The target is UbiE, the ubiquinone/menaquinone biosynthesis C-methyltransferase of Caproicibacter. Its site combines an N-terminal helix, loops rich in glycine and aromatic residues, and scattered charged side chains. A 72-residue minibinder meets this surface with its N-terminal loop and its second and third helices.

Target sequence: MNHAEDFDCIAENIFFPIYEVIAKDILAYSKITSGRILDLGCGGGHLGLSVLKQEKGLSAVLLDRNPDAAAIAEHRAAQWGLRQRATPIVADVSRIPLPDGSVDLAVSRGSFGFWPDEGLAFSEILRVLSPGGKAYIGGGFGNLDLKRKIVEKMKTVSPDWPECVHRKTNGFTAEDYGKILSGLGAEFEFIDNEEKGFWILLQKPRRMEAVS

Starting binder: MFSFIPPKTKISEAEKEALKELKEILNENEGKNFREIMKIVKEFFEEVSSLVSESLQQFIQHQIRLFFEASR

In silico complex, binder last:
Amino acid sequence: MNHAEDFDCIAENIFFPIYEVIAKDILAYSKITSGRILDLGCGGGHLGLSVLKQEKGLSAVLLDRNPDAAAIAEHRAAQWGLRQRATPIVADVSRIPLPDGSVDLAVSRGSFGFWPDEGLAFSEILRVLSPGGKAYIGGGFGNLDLKRKIVEKMKTVSPDWPECVHRKTNGFTAEDYGKILSGLGAEFEFIDNEEKGFWILLQKPRRMEAVS
Amino acid sequence: MFSFIPPKTKISEAEKEALKELKEILNENEGKNFREIMKIVKEFFEEVSSLVSESLQQFIQHQIRLFFEASR
């Protein structure tokens, strides 16, 4: 049963405009111009590949635990002419099959919260990040105009889709993730607003000798 | 009220029954926050992991996430 294609249809046909906007925000934050990125829960590859389109000095590892999603991401990389710069892998974020310090930027949209062990996942992210490496992990629709258009489109497919202004529970708070991340020694901050959504911004400390 | 875009890929009768049960559970817990809902969903899928493919679990989990993102 290949439900990764079902979700990829939603990403491609309804959500597609968000990835360019989010990729631009990620690059403005990270200021990275070269190196390797890691897309965590890459799905069909839209986010990681959109980052590659905007910064030619980058290569990407596209990680998903679902082999069908990784296959879609591989196909999309070829379709976008990015196959030489993108490597799909099948793995769980709690055990990333990459060396310590081997990626310069980690990105993820829409995957955290369902990770079975968020603490272990963030520990693995910090492990694979190079010294001074950054992460941009969260969820959102790029901007409020896109959010409104996407909610409208989703309601044509599922009429019961939410009346967003009535929900008081935002799901996640900065305090909840701050506790996890503080326990790991990460440098972090948050974006939490209606325009951009909820994003965790991490930086791995530059390595300092303990005696200096 | 939670609602899902149905999969185009065919699912088993056991999978249909599990998703119906999950939808009822989510509707009984309307008003709970994202962390509470995610815990309920994770525990449910652990309980039915032999009946529901990982692929379908992920499809549903992603939609629940999108629902909460849209609700902010």

Nothing here rests on binding measurements; every structure and outcome is predicted. Each step makes one or more replacements in the parent, the best design so far, and is judged against it.

## Step 1: Position 59

What does p.Phe59Tyr, which adds a hydroxyl in the binder's third helix, do? It is computed to be about neutral, so the parent stays. Either ring rests against target Asp6, Phe7 and Ile10, suggesting that this patch accommodates the hydroxyl without rewarding it.

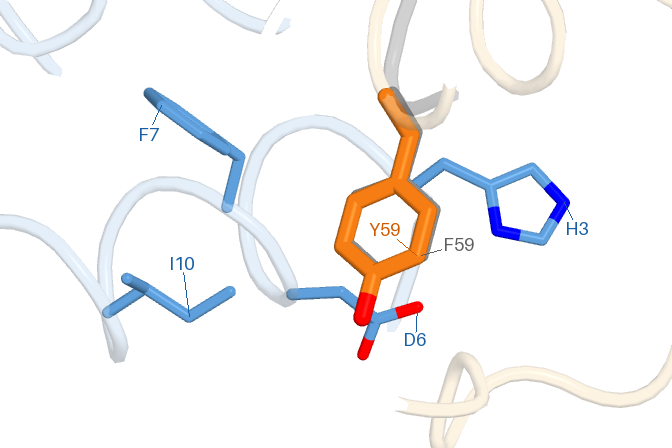
Binder p.Phe59Tyr, with the old side chain gray, the new one orange, and target His3, Asp6, Phe7 and Ile10 blue. In every panel, a dashed line is a polar contact in that particular model; some don't hold up in repeat predictions, and the text doesn't count them.

## Step 2: Position 56

How does the polar replacement p.Leu56Gln fare, early in the same helix? It is expected to hurt and is dropped. Leucine lies against target His3, and glutamine keeps that contact while adding a hydrogen bond. The bond may not repay the cost of taking an amide out of water.

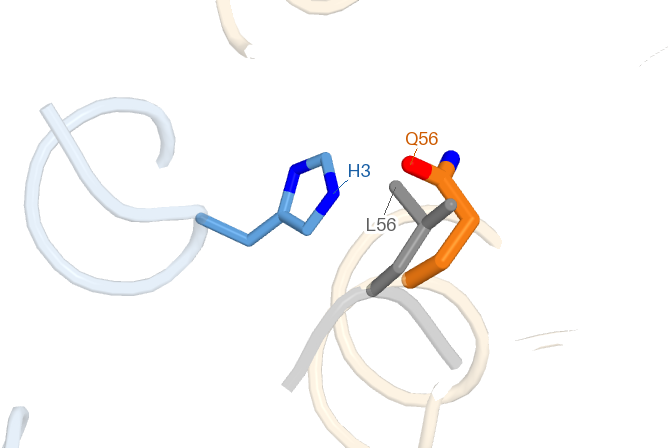
Binder p.Leu56Gln beside target His3.

## Step 3: Position 66

What if p.Leu66Asp puts a charge in the third helix? The replacement is predicted to stabilize the complex and is carried forward. Aspartate retains leucine's contact with target Phe15 and forms a salt bridge with target Arg109. Binder Glu69 gives up its own bridge to that arginine, gaining contact with target Gly140 and a hydrogen bond to the target's Phe198 backbone. The benefit may come from each acid now having its own partner.

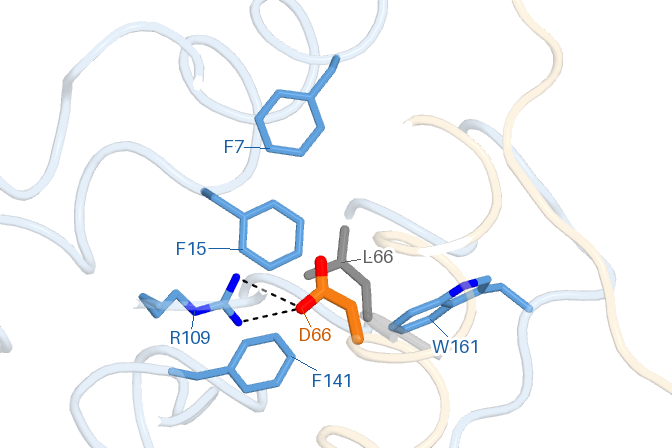
Binder p.Leu66Asp among target Phe7, Phe15, Arg109, Phe141 and Trp161.

## Step 4: Positions 28, 61 and 67

What follows from combining p.Glu28Lys, p.Gln61Met and p.Phe67Met? This design is predicted to bind more tightly and becomes the parent. Binder position 28, in the first helix, has no lasting target contact before or after. In the third helix, Met61 lies against target Phe114 as glutamine did, while Met67 keeps phenylalanine's contacts with target Trp161, Pro162 and Val165 and adds Cys164. Flexible, nonpolar methionine may fit these surfaces well, but no single replacement can take the credit.

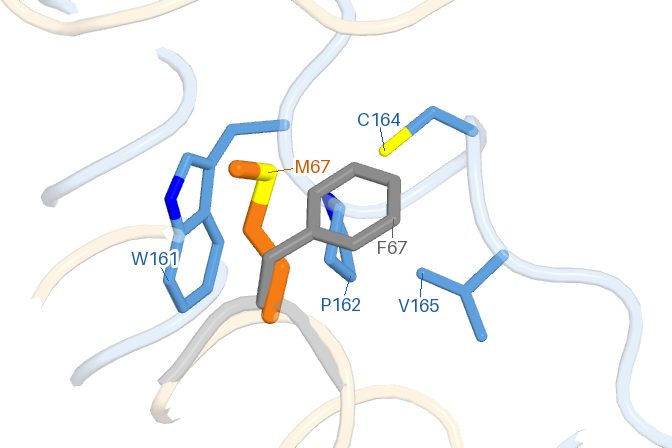
Binder p.Phe67Met with target Trp161, Pro162, Cys164 and Val165.

## Step 5: Position 69

What happens when p.Glu69Gln removes a charge late in the third helix? The change is computed to be unfavorable, and glutamate stays. Glutamine preserves the hydrogen bond to the target's Phe198 backbone and the contacts with target Gly139, Phe141 and Phe172, trading packing at Gly140 for Phe198. Such similar contacts explain little, though the charge itself may matter.

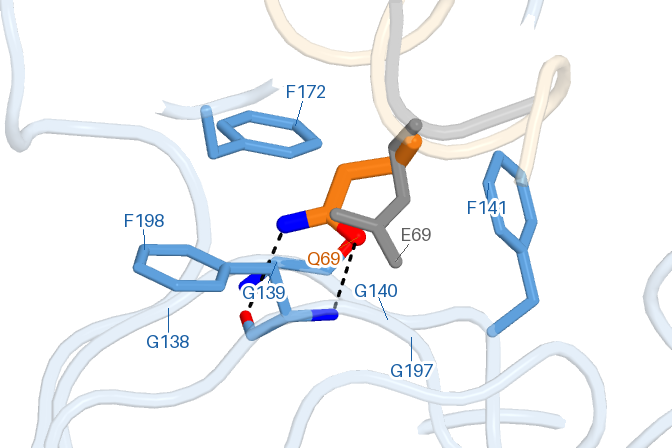
Binder p.Glu69Gln near target Gly139, Gly140, Phe141, Phe172 and Phe198.

## Step 6: Positions 2, 35 and 72

How do p.Phe2Leu, p.Arg35Ser and p.Arg72Tyr act together? They are predicted to destabilize the complex greatly, and none is kept. In the parent, Phe2 in the opening loop only grazes target Cys164. Second-helix Arg35 forms a salt bridge with target Glu118, and terminal Arg72 forms another with target Asp192. Losing these bridges is a plausible cause, but the variant cannot be placed reliably, so its contacts are unknown and the blame cannot be divided.

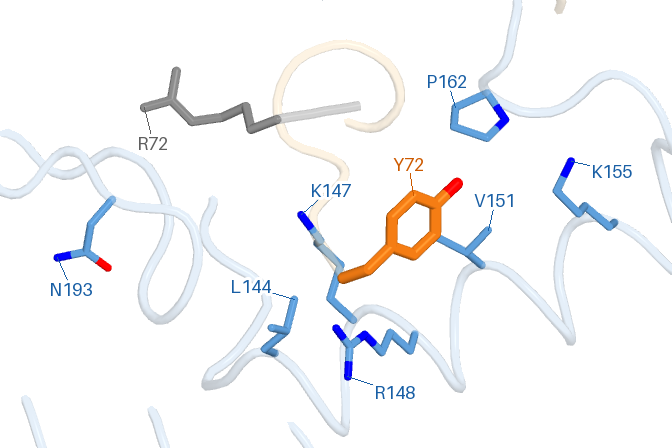
Binder p.Arg72Tyr, overlaid on the parent's pose, near target Lys147, Arg148, Val151 and Asn193.

## Step 7: Position 54

Does shortening an acid through p.Glu54Asp matter? Predicted binding is essentially unchanged, and the parent stands. From the beginning of the third helix, either acid forms a salt bridge with the target's Arg65, so this pairing appears to tolerate both lengths.

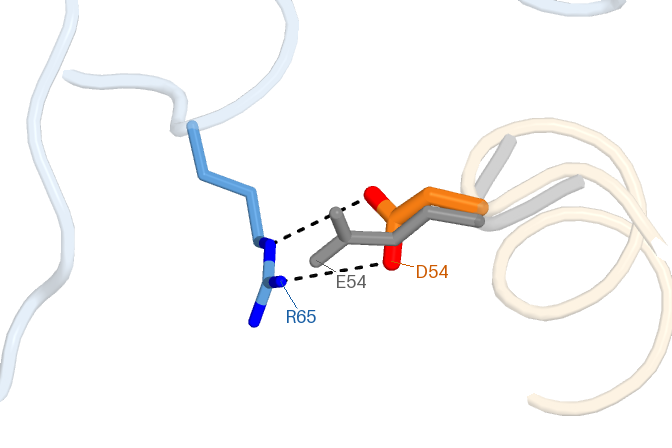
Binder p.Glu54Asp beside target Arg65.

## Step 8: Position 8

And exchanging one base for another in the opening loop, with p.Lys8Arg? The variant is predicted to bind more weakly and is set aside. The backbone hydrogen bond to target Asp6 survives, and arginine reaches target Cys9. However, binder Ser3 loses its hydrogen bond to target Ser158, and binder Ile5 leaves target Met154 and Val157. The loop seems to shift, with new contacts that fail to compensate.

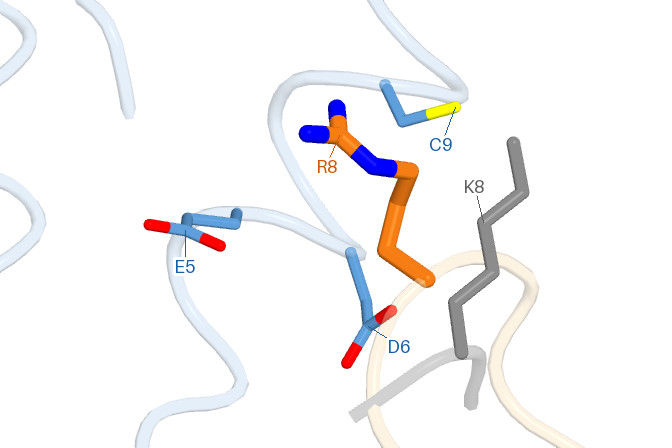
Binder p.Lys8Arg with target Glu5, Asp6 and Cys9.

## Step 9: Position 56

What does the smaller side chain of p.Leu56Thr bring? It is predicted to destabilize the complex, so leucine remains. A hydrogen bond replaces the packing against target His3, and binder Ser55 loses contact with that histidine too. Taken with glutamine, this suggests that a nonpolar contact serves better here than a hydrogen bond.

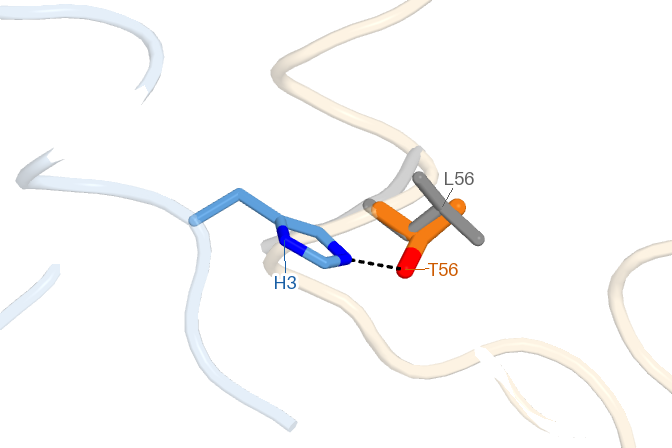
Binder p.Leu56Thr next to target His3.

## Step 10: Position 70

How is p.Ala70Glu received near the end of the third helix? It is expected to hurt badly and is discarded. Alanine nestles against target Phe141, Trp161 and Pro162. Glutamate loses Trp161 and extends to target Lys147 and Val151 without forming a salt bridge. A larger, charged group probably suits this nonpolar niche poorly.

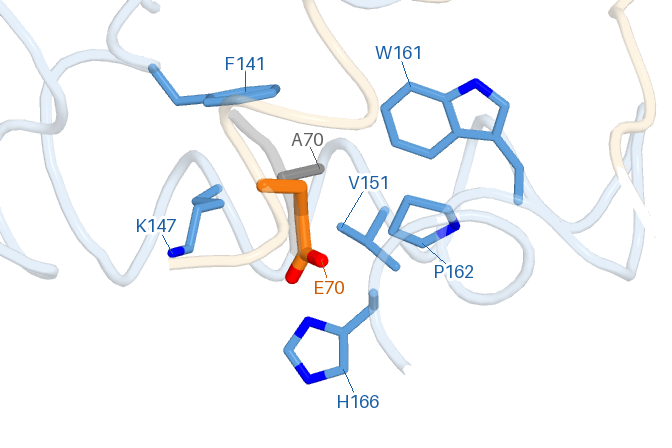
Binder p.Ala70Glu among target Phe141, Lys147, Val151, Trp161 and Pro162.

## Step 11: Position 31

What comes of p.Gly31His, in the loop between the first two helices? The computed effect is negligible, and glycine is retained. Both residues merely brush target His166 and Thr169, so the added ring apparently finds little to engage.

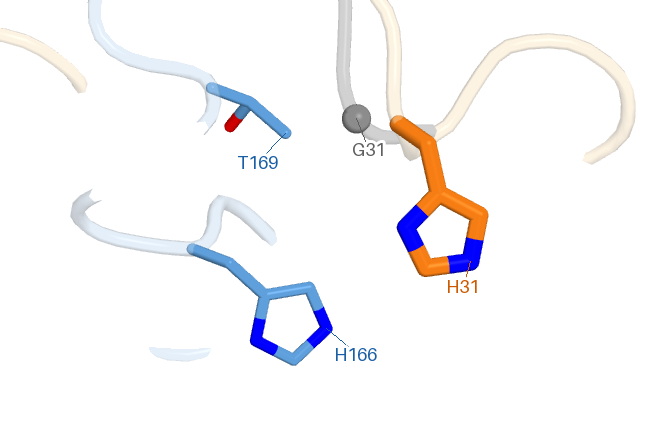
Binder p.Gly31His near target His166 and Thr169.

## Step 12: Position 69

What if p.Glu69Met offers the target a nonpolar side chain? Weaker binding is predicted, and the parent is kept. Methionine still meets target Gly139, Phe141 and Phe172 and adds Phe112, but loses Gly140 and the hydrogen bond to the Phe198 backbone. Glutamine keeps that bond and also falls short, so the charge or the fit against Gly140 is the likelier common cause.

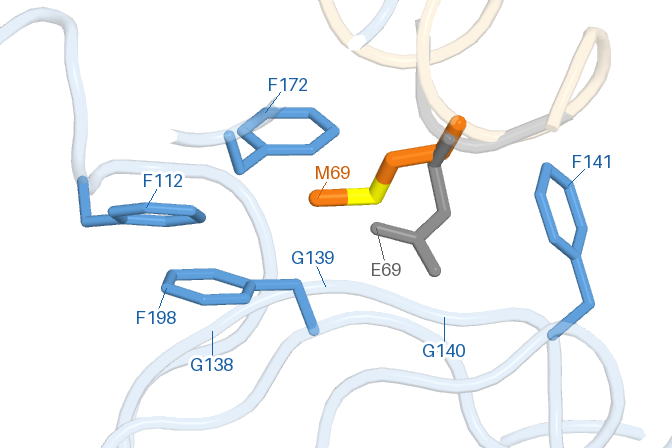
Binder p.Glu69Met with target Phe112, Gly139, Gly140, Phe141, Phe172 and Phe198.

## Step 13: Position 71

Does removing a hydroxyl with p.Ser71Ala alter things at the third helix's end? It is expected neither to help nor to hurt, and is not adopted. Serine skims target Pro162, Val165 and Arg167, whereas alanine settles against Val165 and hydrogen-bonds to Arg167 through its own backbone. These closer contacts bring no evident benefit.

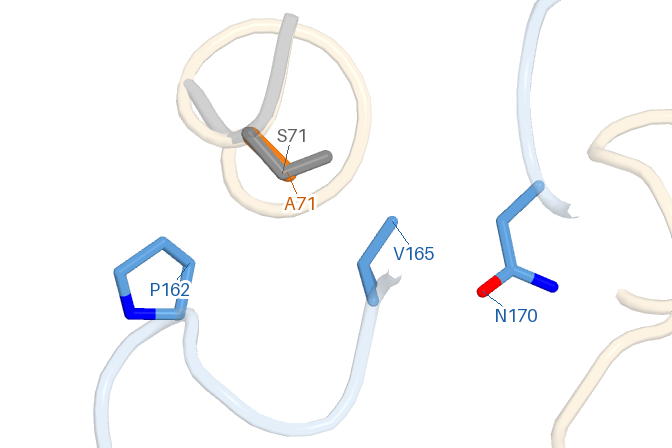
Binder p.Ser71Ala near target Pro162, Val165 and Asn170.

## Step 14: Position 61

How does the middle of the third helix respond to p.Met61Pro? The replacement is computed to be unfavorable, so methionine stays. Proline still touches target Phe114, but neighbouring binder His62 loses contact with target Ser111 and Phe114. Proline lacks the backbone NH used in helical hydrogen bonding and may distort this stretch.

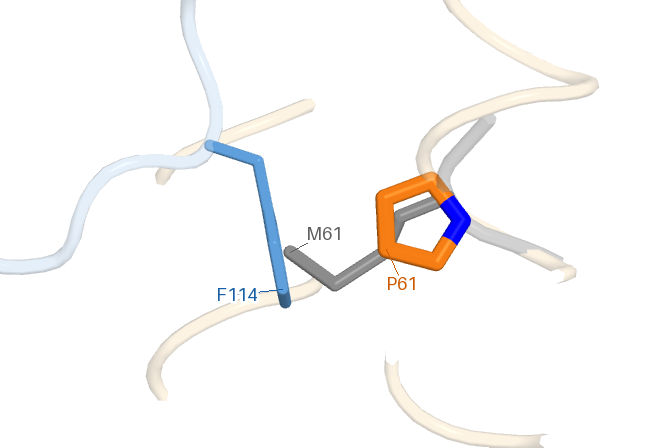
Binder p.Met61Pro beside target Phe114.

## Step 15: Position 58

What about trading an amide for a ring with p.Gln58His? The predicted stability of the complex hardly moves, leaving the parent in place. Both side chains lean from the third helix onto the target's Arg65, a contact that either shape seems able to supply.

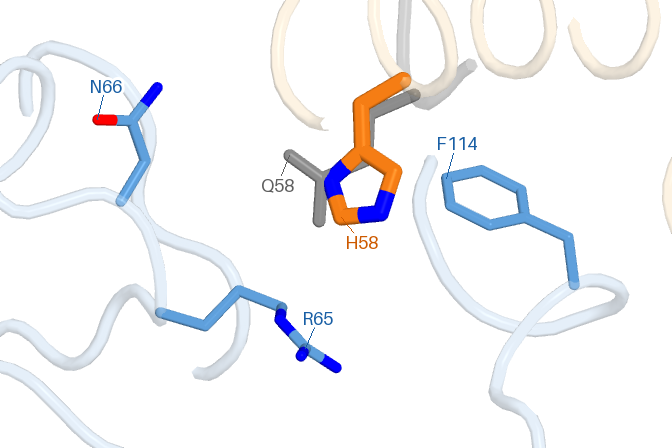
Binder p.Gln58His with target Arg65, Asn66 and Phe114.

## Step 16: Position 4

What does p.Phe4Met do in the opening loop? It is expected to hurt and is left behind. Either residue makes only glancing contact with target Ser158, but binder Ile5 loses target Met154 and Val157, and binder Pro6 and Pro7 rearrange their contacts around target His3 and Asp6. Phenylalanine may matter indirectly, by shaping the loop.

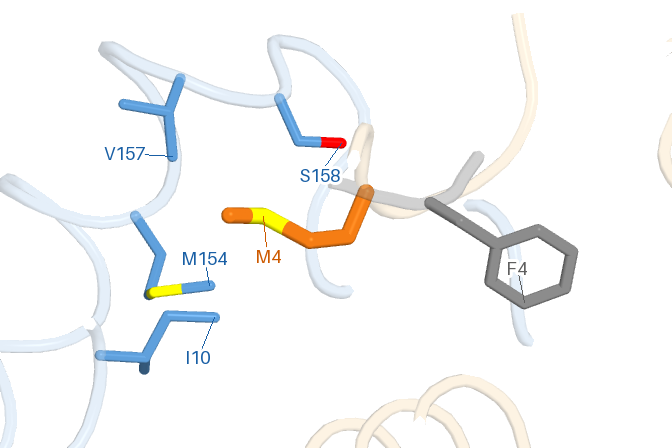
Binder p.Phe4Met near target Ile10, Met154, Val157 and Ser158.

## Step 17: Position 65

What happens when p.Arg65Ser shortens a side chain in the binder's third helix? The change is computed to be favorable and enters the parent. Arginine lies against target Gly110, Phe112 and Phe172, while serine scarcely reaches Gly110. Elsewhere, binder Arg35 gains packing against target Tyr177. The contacts alone do not explain the gain; removing a bulky positive group near target Arg109 may relieve crowding or repulsion.

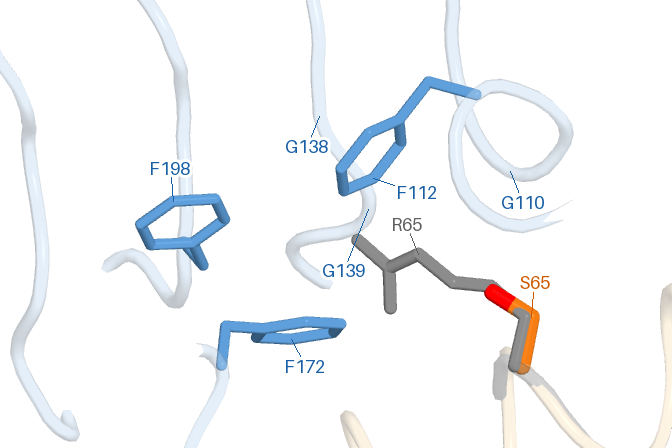
Binder p.Arg65Ser among target Gly110, Phe112, Gly139, Phe172 and Phe198.

## Step 18: Position 71

How does p.Ser71Pro fare at the tip of the third helix? It is predicted to destabilize the complex, and serine stays. In this parent, serine rests on target Val165; proline gives that up and only grazes target Pro162. Since alanine is tolerated in the earlier parent, proline's backbone constraint is a likelier cause than the missing hydroxyl.

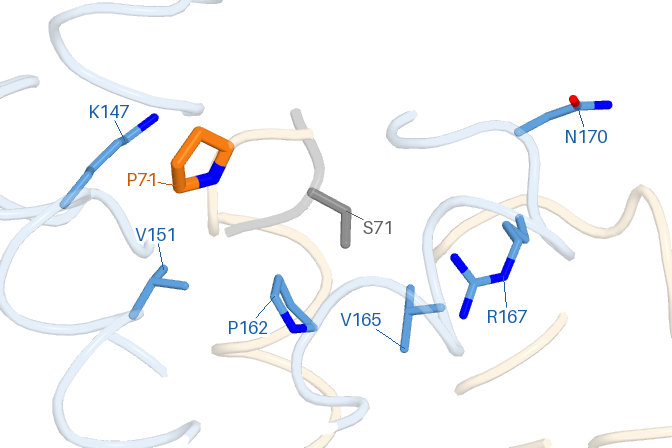
Binder p.Ser71Pro near target Pro162, Val165, Arg167 and Asn170.

## The design and its lessons

The best design comes from step 17 and carries p.Glu28Lys, p.Gln61Met, p.Arg65Ser, p.Leu66Asp and p.Phe67Met. It is predicted to bind far more tightly than the starting design, and its modelled interface is a confident one.

Final binder: MFSFIPPKTKISEAEKEALKELKEILNKNEGKNFREIMKIVKEFFEEVSSLVSESLQQFIMHQISDMFEASR

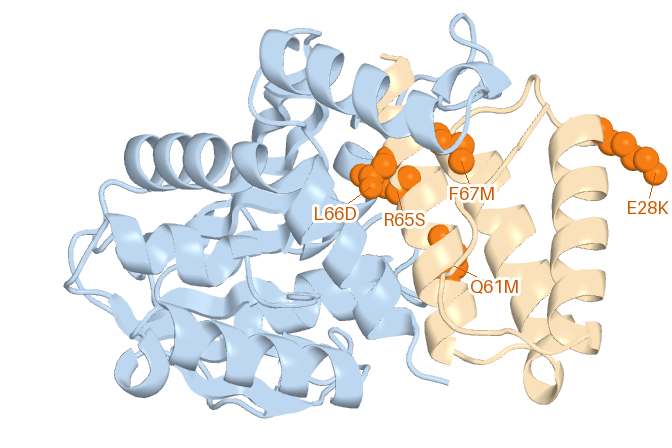
The final complex, with the target pale blue, the binder pale orange, and side chains that differ from the start as orange spheres.

What, then, does this target want? Along the binder's third helix, the predictions favor aspartate at 66 to pair with target Arg109, glutamate at 69 beside the target's Gly139 to Phe141 loop, and small serine over arginine at 65. They favor nonpolar side chains at 56 and 70: leucine against target His3, and alanine against target Phe141 and Trp161. Methionines at 61 and 67 cover hydrophobic patches, though their support comes only jointly with Lys28. Either aromatic ring tried serves at 59, and either acid at 54.

Outside that helix, binder Phe34, Met38 and Lys42 cover the target loop around Phe114, while binder Arg35 and Arg72 pair with target acids. The predictions also favor keeping binder Phe4 and Lys8, with Ile5 seated on target Met154 and Val157. They argue against proline at binder positions 61 and 71, polar replacements at 56, uncharged ones at 69, and above all glutamate at 70 or the combined replacement of Phe2, Arg35 and Arg72.